# Nanobody edits against 50S ribosomal protein L35Ae

The target was 50S ribosomal protein L35Ae from Conexivisphaera calida.

Target sequence: MGPSMRAIIVGYRRGPGKIYQDVALVRVLSWDRSTDLRGWNVVAVDAKGNRYEGIVIRRHGNGDVVRVRFKPNLPGQMIGHPVDMQPGPNMKAN

Starting nanobody, numbered sequentially along the chain: QVQLVESGGGLVQPGGSLRLSCAASGITISGNMMGWYRQAPGKQRELVARSYRLGGTDYADSVKGRFTISRDNDKSTVYLQMNSLKPEDTAVYYCNIVYFDLETEEFYESWGQGTQVTVSS

Predicted starting complex, target first:
């Protein structure tokens, strides 16, 4: 695996009339913003050991926040938790 | 086309062993989440074992210590080694892949057709 980045889950994306619970907002710590994080893996593990894996889909706003789609969806109690980010090894792009 | 084909099911006595295979075509399994699920008649499909994209694994409590998920990326195949089988393990076993498409920004799932495992004396 290449270098990793630390990040914090800061919320969920919300849309008109709905909450997009499978899209989390993640603030990336120490990101110089020269690296395109689209497609990067995001890993969260809760206190019980349940593992949640996500993939960065795009920037959120002009700062250091990215949108991350998780499968399975994050529970609400993960907001504020640190997570790890790293480049993906392979992904189907078709 | 993403296609998954399970094999290795059959009839086995309690205490026996089986090895299920799931061959994937149309996609690499490296970097994708793979899983085994099972469904007994009249019950909901349940997770049995999961192999995470980044190398971790997870198992249902009822199979821990008896079942092992593994993969061979060169053969595009995921396995479920089932030891110490019990009548409660009788079910159709399904292979699953979860993959991500950057263009649609969505996760997708594909399932095999299933392979029957019957544990009976």
């Amino acid at each position: 695996m290449g270098p990793s980045m630390r990040a914090i889950i800061v919320g969920y994306r919300r849309g008109p009339g709905k909450i997009y619970q499978d899209v989390a907002l993640v603030r990336v710590l120490s990101w110089d913003r020269s690296t395109d994080l689209r497609g990067w893996n995001v890993v969260a593990v809760d206190a019980k050991g349940n593992r949640y894996e996500g993939i960065v889909i795009r920037r959120h706003g002009n700062g250091d926040v990215v949108r991350v789609r998780f499968k399975p969806n994050l529970p609400g109690q993960m907001i504020g938790h640190p997570v790890d980010m790293q480049p993906g090894p392979n992904m189907k792009a078709n | 086309q993403v296609q998954l084909v399970e094999s290795g099911g059959g009839l086995v006595q309690p205490g026996g062993s089986l090895r299920l295979s799931c061959a994937a075509s149309g996609i690499t399994i490296s970097g994708n989440m793979m899983g085994w699920y099972r469904q007994a008649p009249g019950k909901q499909r349940e997770l049995v074992a999961r192999s995470y994209r980044l190398g971790g694994t997870d198992y249902a409590d009822s199979v821990k210590g008896r079942f092992t998920i593994s993969r061979d990326n060169d053969k595009s195949t995921v396995y479920l080694q089932m030891n110490s089988l019990k009548p409660e393990d009788t079910a159709v076993y399904y292979c699953n892949i979860v993959y991500f498409d950057l263009e649609t920004e969505e996760f997708y799932e594909s399932w095999g057709q299933g392979t029957q495992v019957t544990v009976s004396s």

All structures and binding outcomes described here were computed, and none was measured experimentally.

## Round 1: Tyr52Phe

In the Tyr52Phe variant, the predicted association with the target was stronger than in the starting design. Binder residue 52, in CDR2, rested against target strand residues Arg51 and Glu53 both before and after the edit. The tyrosine hydroxyl had no evident hydrogen-bond partner on the target, so removing it may have lowered the cost of burying the ring. The variant became the parent sequence, the basis for further edits.

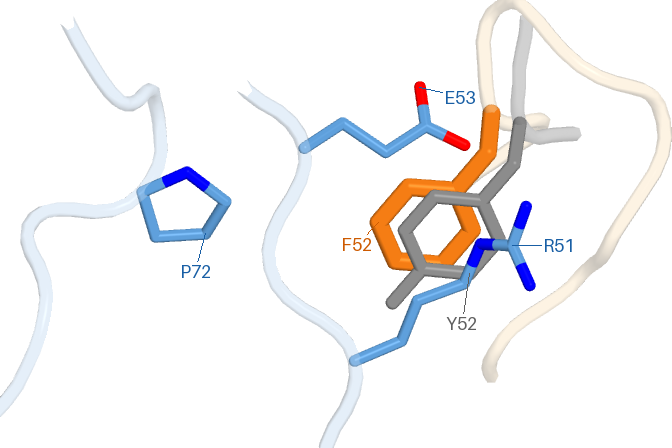
Tyr52Phe is shown with the old side chain in gray, the new one in orange, and target Arg51, Glu53 and Pro72 in blue. In every panel, a dashed line is a polar contact in that particular model; the text follows the consensus of the predictions, so the two can differ.

## Round 2: Thr28Ser

Binding with Thr28Ser was predicted to stay about the same. Neither side chain at this CDR1 position made a lasting contact with the target, which probably explains the tolerance. Binder Leu54 lost its contact with target Pro89 at no apparent cost. The parent sequence was kept.

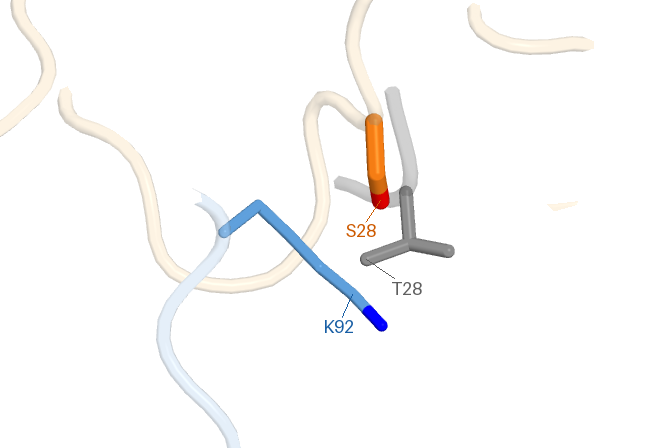
Thr28Ser is shown with target Lys92.

## Round 3: Leu54Ala

Predicted affinity following Leu54Ala turned out lower. The CDR2 leucine had lain against target Asn41, Glu53 and Pro89, whereas alanine made only a backbone hydrogen bond to target Glu53. A methyl group was probably too small to cover the same surface, and the edit was dropped.

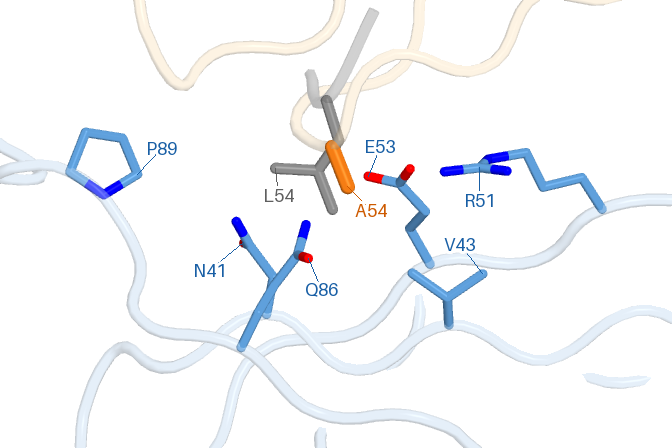
Leu54Ala is shown with target Asn41, Val43, Arg51, Glu53, Gln86 and Pro89.

## Round 4: Arg50Lys

Of the parent sequence and the Arg50Lys variant, the better predicted binder was the parent. Binder Arg50, in CDR2, only grazed target Pro72, and lysine found no stable partner. The contact between binder Leu54 and target Pro89 also disappeared, as it had harmlessly in round 2. These small changes did not explain the decline, and arginine was retained.

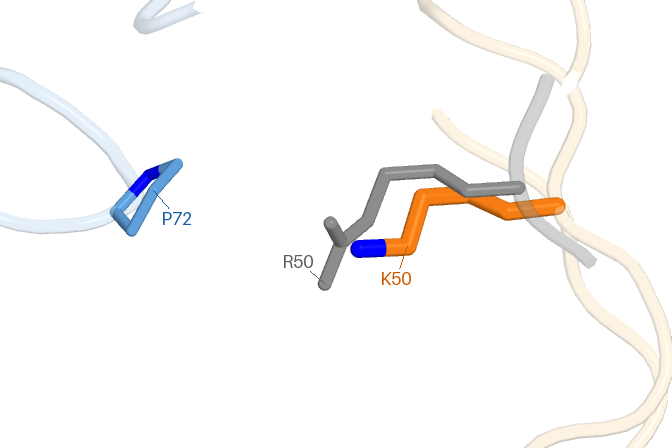
Arg50Lys is shown with target Pro72.

## Round 5: Phe100Val

In the Phe100Val variant, modelled binding was far weaker than in the parent sequence. Binder Phe100, in CDR3, had covered target Ile55, Ile57 and Arg69, and with valine no reliable placement on the target was obtained. A short, branched side chain probably could not span this largely hydrophobic patch as the ring did. The edit was rejected.

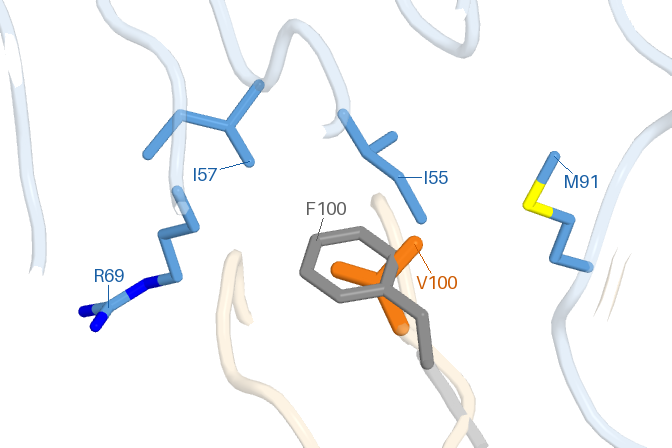
Phe100Val is shown with target Ile55, Ile57, Arg69 and Met91.

## Round 6: Leu54Gln/Phe100Tyr

Predicted binding with Leu54Gln/Phe100Tyr worsened sharply. Binder Gln54 hydrogen-bonded through its side chain to target Asn41 and Gln86, made backbone hydrogen bonds with target Arg51 and Glu53, and touched target Val43 instead of Pro89. Binder Tyr100 kept target Ile55 but lost Ile57 and Arg69. The added hydrogen bonds apparently did not repay the loss of nonpolar contact, although the share of each edit was unknown. Neither was kept.

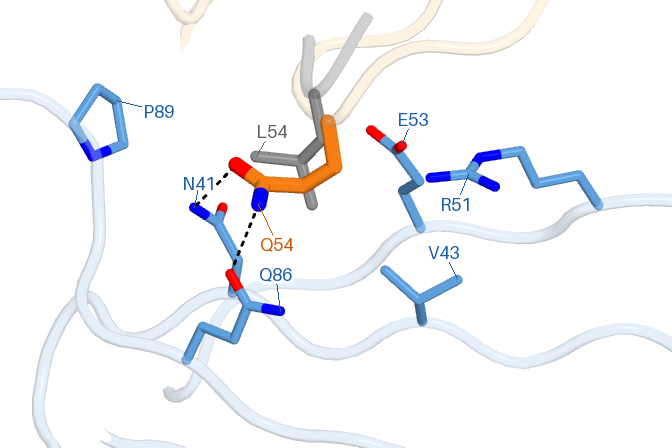
Leu54Gln is shown with target Asn41, Val43, Arg51, Glu53, Gln86 and Pro89.

## Round 7: Arg53Phe/Leu102Tyr

Computed affinity following Arg53Phe/Leu102Tyr was essentially unchanged. In CDR2, binder Arg53 had formed a salt bridge with target Glu53 and hydrogen bonds with target Asn41 and the Gly54 backbone. Phenylalanine gave these up, kept a backbone hydrogen bond to Glu53, and touched target Lys71 instead of Ile55. In CDR3, binder Leu102 had contacted target Arg38, Gly39 and Met91, while tyrosine reached only Gly39.

Elsewhere, binder Met33, Phe52 and Leu54 gained contacts with target Lys71, Pro72 and Gln86, respectively, and binder Phe100 left target Ile57. Gains and losses may have cancelled. The parent sequence stood.

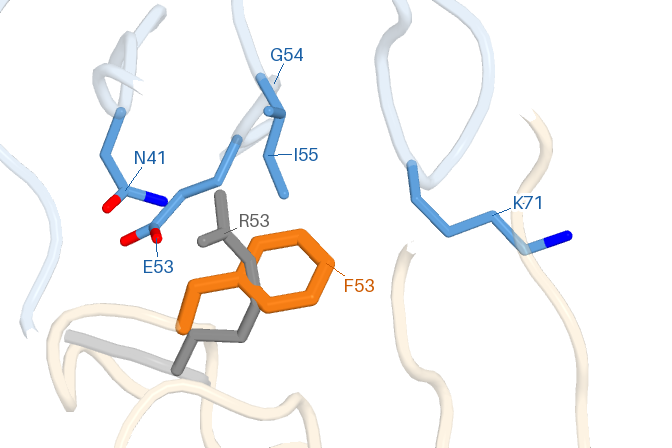
Arg53Phe is shown with target Asn41, Glu53, Gly54, Ile55 and Lys71.

## Round 8: Leu54Asp/Glu106Arg

Between the parent sequence and the Leu54Asp/Glu106Arg variant, the prediction favored the parent. Binder Asp54 exchanged the leucine contacts for one with target Val43 and a salt bridge to target Arg51, but sat near the like charge of target Glu53. In CDR3, binder Arg106 lay along target Arg69, replacing a salt bridge with another like-charge pairing. Either edit could have been responsible, and both were discarded.

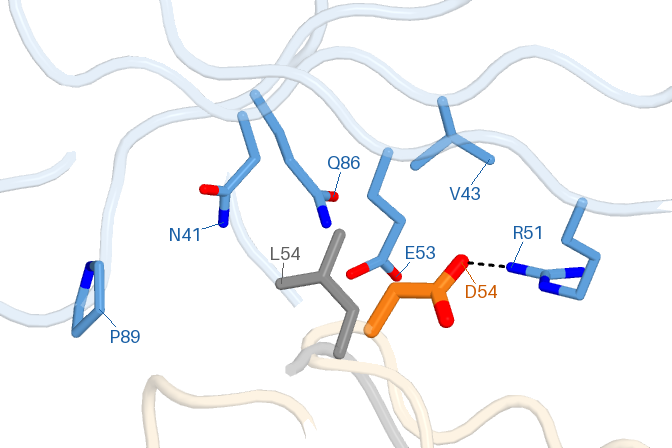
Leu54Asp is shown with target Asn41, Val43, Arg51, Glu53, Gln86 and Pro89.

## Round 9: Val98Glu/Glu105Tyr

The Val98Glu/Glu105Tyr variant was predicted to bind much more weakly than the parent sequence, and its position on the target was uncertain. In the parent's CDR3, Val98 had touched target Lys71, while Glu105 had formed a salt bridge with target Arg58, leaned on Ile57 and made a backbone hydrogen bond with Arg69. Burying a charge at binder position 98 or removing one at 105 could each have been costly. The pair was not adopted.

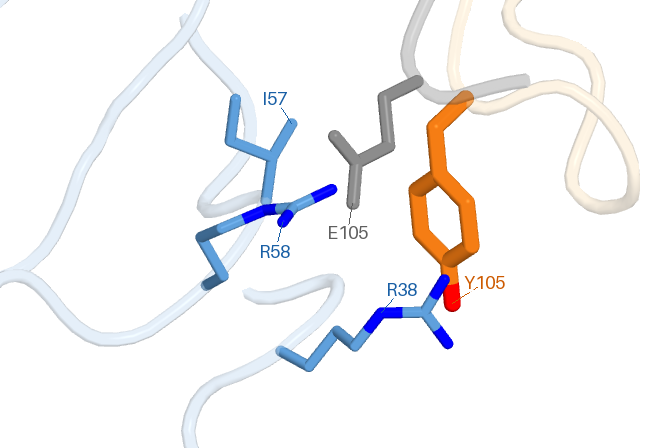
Glu105Tyr is shown with target Arg38, Ile57 and Arg58, the variant superimposed on the earlier design's pose.

## Round 10: Ser30Arg/Phe52Tyr

Binding with Ser30Arg/Phe52Tyr was predicted to worsen. Binder residue 30, in CDR1, only brushed target Asn90 as either serine or arginine, and binder residue 52 stayed against target Arg51 and Glu53. Because Phe52Tyr reversed round 1, the restored hydroxyl was the likelier cause, though an effect of Arg30 could not be excluded. The parent sequence was retained.

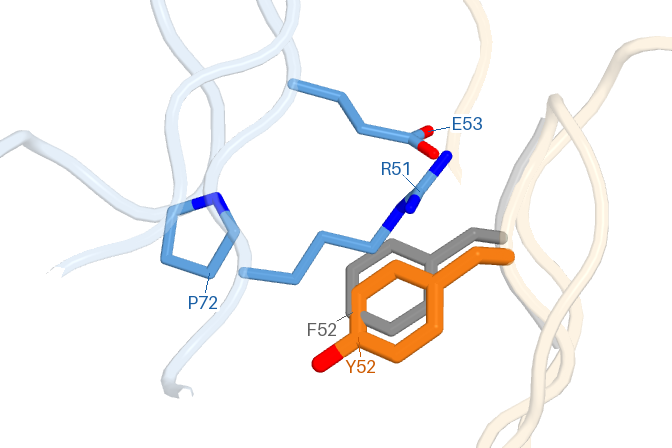
Phe52Tyr is shown with target Arg51, Glu53 and Pro72.

## Round 11: Arg53Phe/Leu54Asp

Predicted affinity following Arg53Phe/Leu54Asp turned out far lower, and no dependable complex emerged. These neighboring binder residues had both engaged target Asn41 and Glu53. Each edit had appeared in an earlier pair that still yielded a modelled interface, so replacing both may have left too little to hold CDR2 in place. The variant was set aside.

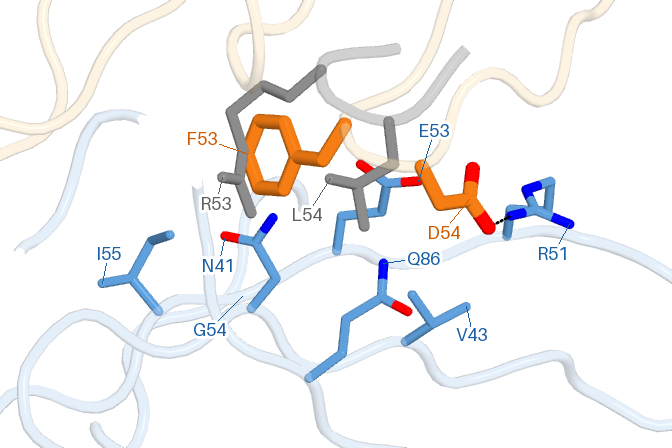
Arg53Phe/Leu54Asp is shown with target Asn41, Val43, Arg51, Glu53, Gly54, Ile55 and Gln86.

## Round 12: Glu106Asp

Of the parent sequence and the Glu106Asp variant, neither was clearly the better predicted binder. The shorter acid preserved the salt bridge with target Arg69 and rested against that residue, but also came near the like-charged target Asp22. Binder Leu54 again lost target Pro89. Side-chain length seemed to matter little between these two acids, and the parent sequence was unchanged.

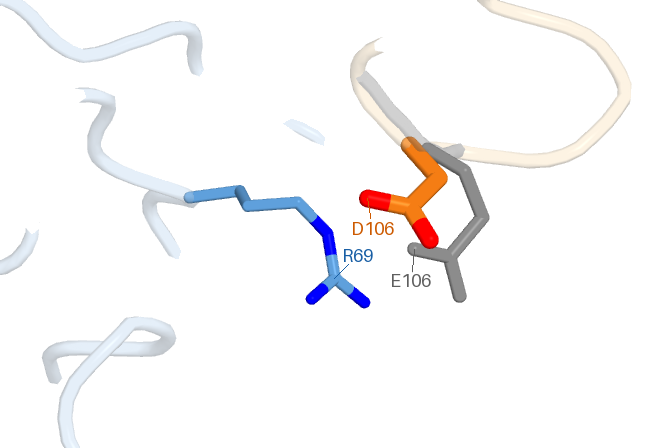
Glu106Asp is shown with target Arg69.

## Round 13: Phe52Val/Glu106Ser

In the Phe52Val/Glu106Ser variant, the computed interaction was far weaker than in the parent sequence. Binder Val52 still touched target Glu53 but no longer reached Arg51. Binder Ser106 made only a marginal contact with target Arg69, and binder Leu54 left target Pro89. Both smaller side chains had withdrawn from a target arginine, a plausible cause that could not be assigned to either alone. Both edits were dropped.

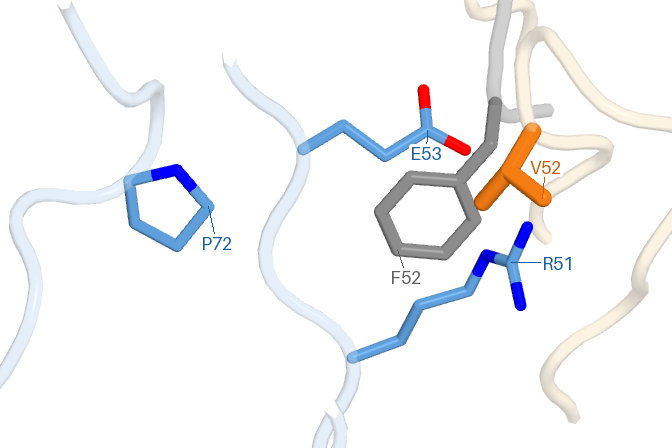
Phe52Val is shown with target Arg51, Glu53 and Pro72.

## Round 14: Leu102Tyr/Glu106Lys

Predicted binding with Leu102Tyr/Glu106Lys improved. Binder Tyr102 lay against target loop residue Met91, without the contacts that leucine had made with Arg38 and Gly39. Binder Lys106 rested along target Arg69 in place of the salt bridge. Binder Glu109 gained close contact with target Lys71, while binder Leu54 lost target Pro89.

The contacts did not readily explain the gain, and neither edit was tested alone. The salt bridge from binder position 106 was nevertheless dispensable in this setting. The variant became the parent sequence.

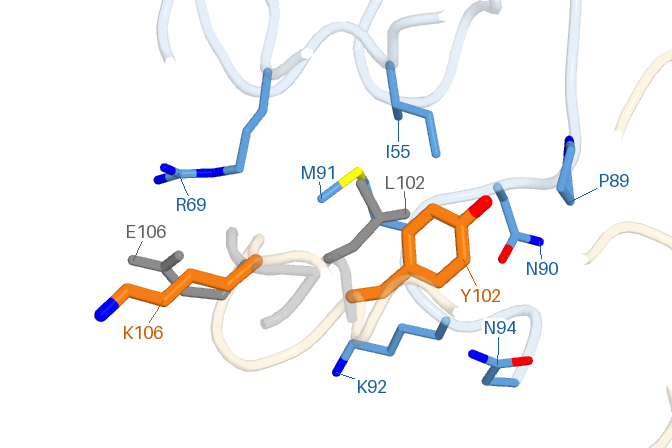
Leu102Tyr/Glu106Lys is shown with target Ile55, Arg69, Pro89, Asn90, Met91, Lys92 and Asn94.

## Round 15: Gly55Gln/Glu105Asp

Modelled affinity following Gly55Gln/Glu105Asp was higher. In CDR2, binder Gly55 had only skimmed target Arg51 and Glu53, whereas glutamine made a backbone hydrogen bond with Arg51. Binder Asp105 kept the salt bridge to target Arg38, the Ile57 contact and the backbone hydrogen bond to Arg69, but gave up Arg58 and Met91.

Binder Tyr102 gained a backbone hydrogen bond to target Arg38, and binder Glu109 lost its newly acquired close contact with target Lys71. Better backbone pairing in both binder loops may have accounted for the improvement. The two edits entered the parent sequence together.

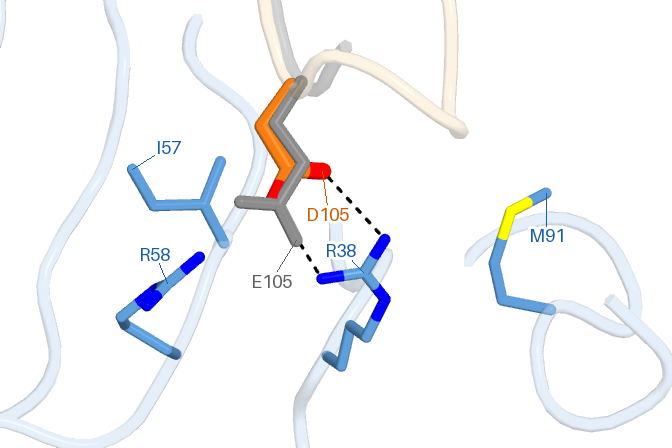
Glu105Asp is shown with target Arg38, Ile57, Arg58 and Met91.

## Round 16: Arg53Glu/Gln55Gly

Of the parent sequence and the Arg53Glu/Gln55Gly variant, the parent was by far the better predicted binder, and the variant had no well-defined binding position. The edits reversed the binder charge that had paired with target Glu53 and removed the glutamine that had bonded to target Arg51. Since earlier designs had tolerated glycine at 55 and a neutral residue at 53, repulsion between the two glutamates was the likelier cause. Neither edit was kept.

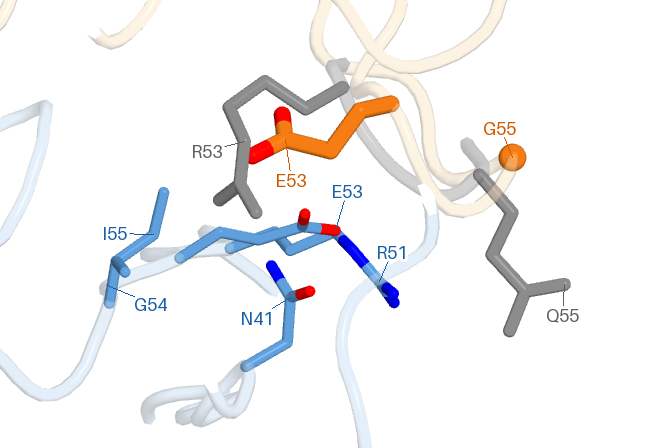
Arg53Glu/Gln55Gly is shown with target Asn41, Arg51, Glu53, Gly54 and Ile55.

## Round 17: Leu54Ile/Phe107Pro

In the Leu54Ile/Phe107Pro variant, predicted binding was much weaker than in the parent sequence, and the complex could not be modelled with confidence. Binder Phe107, in CDR3, had nestled among target Ile55, Arg69, Phe70 and Lys71. Proline removed that ring and would also restrict the backbone, while isoleucine changed the branching of the binder side chain facing target Asn41 and Glu53. The two effects were not separated, and the variant was rejected.

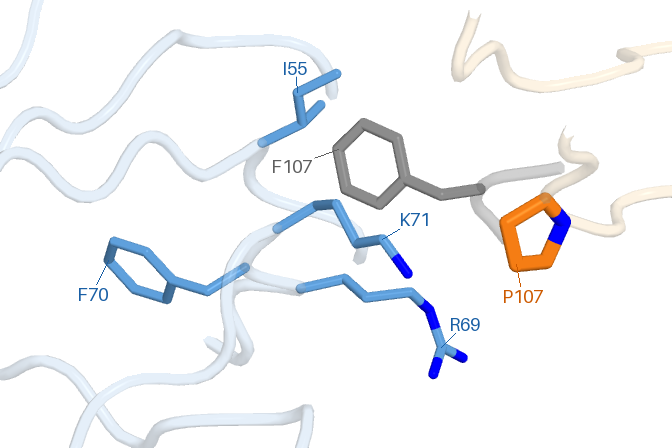
Phe107Pro is shown with target Ile55, Arg69, Phe70 and Lys71, the variant superimposed on the earlier design's pose.

## Round 18: Leu54Gly

Binding with Leu54Gly was predicted to worsen greatly. Glycine lost the leucine's contact with target Asn41 and its backbone hydrogen bond to target Glu53, and only glanced against Arg51 and Glu53. Binder Gln55 also lost its bond to target Arg51. New contacts from binder Arg53 to the target Glu53 backbone and from binder Glu109 to target Lys71 did not compensate. The missing side chain and added flexibility probably loosened CDR2, and leucine was retained.

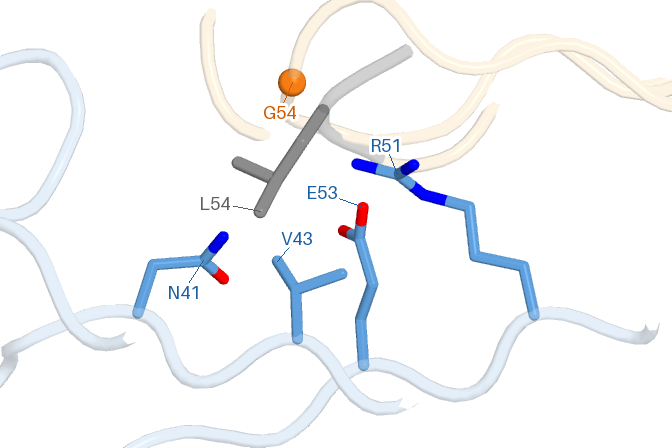
Leu54Gly is shown with target Asn41, Val43, Arg51 and Glu53.

## Round 19: Leu54Phe

Computed affinity following Leu54Phe turned out far lower. The ring touched target Asn41, Gln86 and Pro89 but lost both the side-chain contact and the backbone hydrogen bond with target Glu53. Binder Glu109 again gained contact with target Lys71. Together with the alanine and glycine results, this suggested that the site needed leucine's size and shape as well as its hydrophobicity. The edit was not kept.

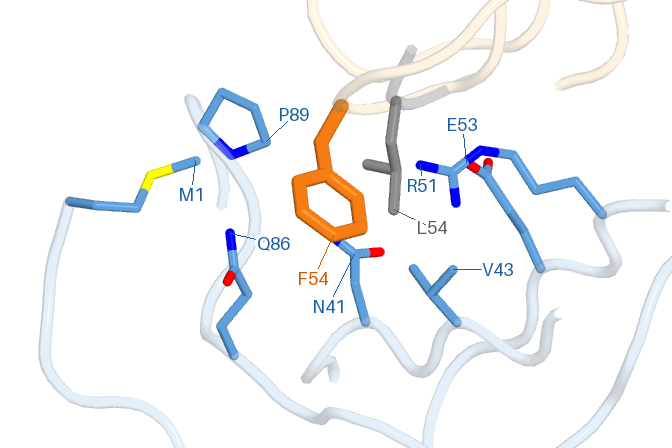
Leu54Phe is shown with target Asn41, Val43, Arg51, Glu53, Gln86 and Pro89.

## Final design and target preferences

The best design was the round 15 variant, Tyr52Phe/Gly55Gln/Leu102Tyr/Glu105Asp/Glu106Lys. It was predicted to bind far better than the starting nanobody, and its interface was modelled with confidence.

Final sequence: QVQLVESGGGLVQPGGSLRLSCAASGITISGNMMGWYRQAPGKQRELVARSFRLQGTDYADSVKGRFTISRDNDKSTVYLQMNSLKPEDTAVYYCNIVYFDYETDKFYESWGQGTQVTVSS

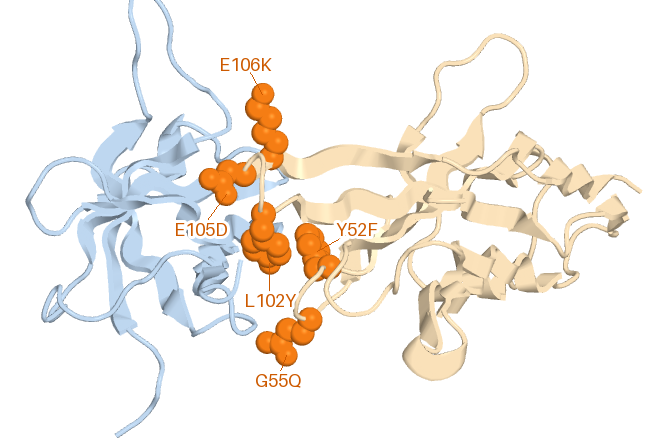
The whole final complex is shown with the target in pale blue, the binder in pale orange, and side chains that differ from the start as orange spheres.

The predictions favored a binder that engaged the target's strands through both CDR2 and CDR3. In CDR2, they favored phenylalanine at 52 against target Arg51 and Glu53, and leucine at 54 against target Asn41 and Glu53. Binder Arg53 complemented target Glu53, although phenylalanine was tolerated there in one pairing. Binder Gln55, adopted together with Asp105, added a backbone hydrogen bond to target Arg51.

In CDR3, the favored designs placed Phe100 and Phe107 over the patch formed by target Ile55, Ile57, Arg69, Phe70 and Lys71, with binder Val98 beside Lys71. Acidic binder residues at 105 and 109 paired with target Arg38 and Lys71, though position 109 was never varied. Binder Tyr102 near target Met91 and binder Lys106 along target Arg69 were favored as a pair.

The predictions argued against smaller or bulkier residues at binder position 54, shrinking Phe100, restoring the hydroxyl at 52, and replacing Arg50 with lysine. On the less direct evidence of paired edits, they also disfavored an acid at 53, polar residues at 54, and the loss of the ring at 52 or 107. Added hydrogen bonds or salt bridges did not rescue variants that had given up well-fitted nonpolar contacts.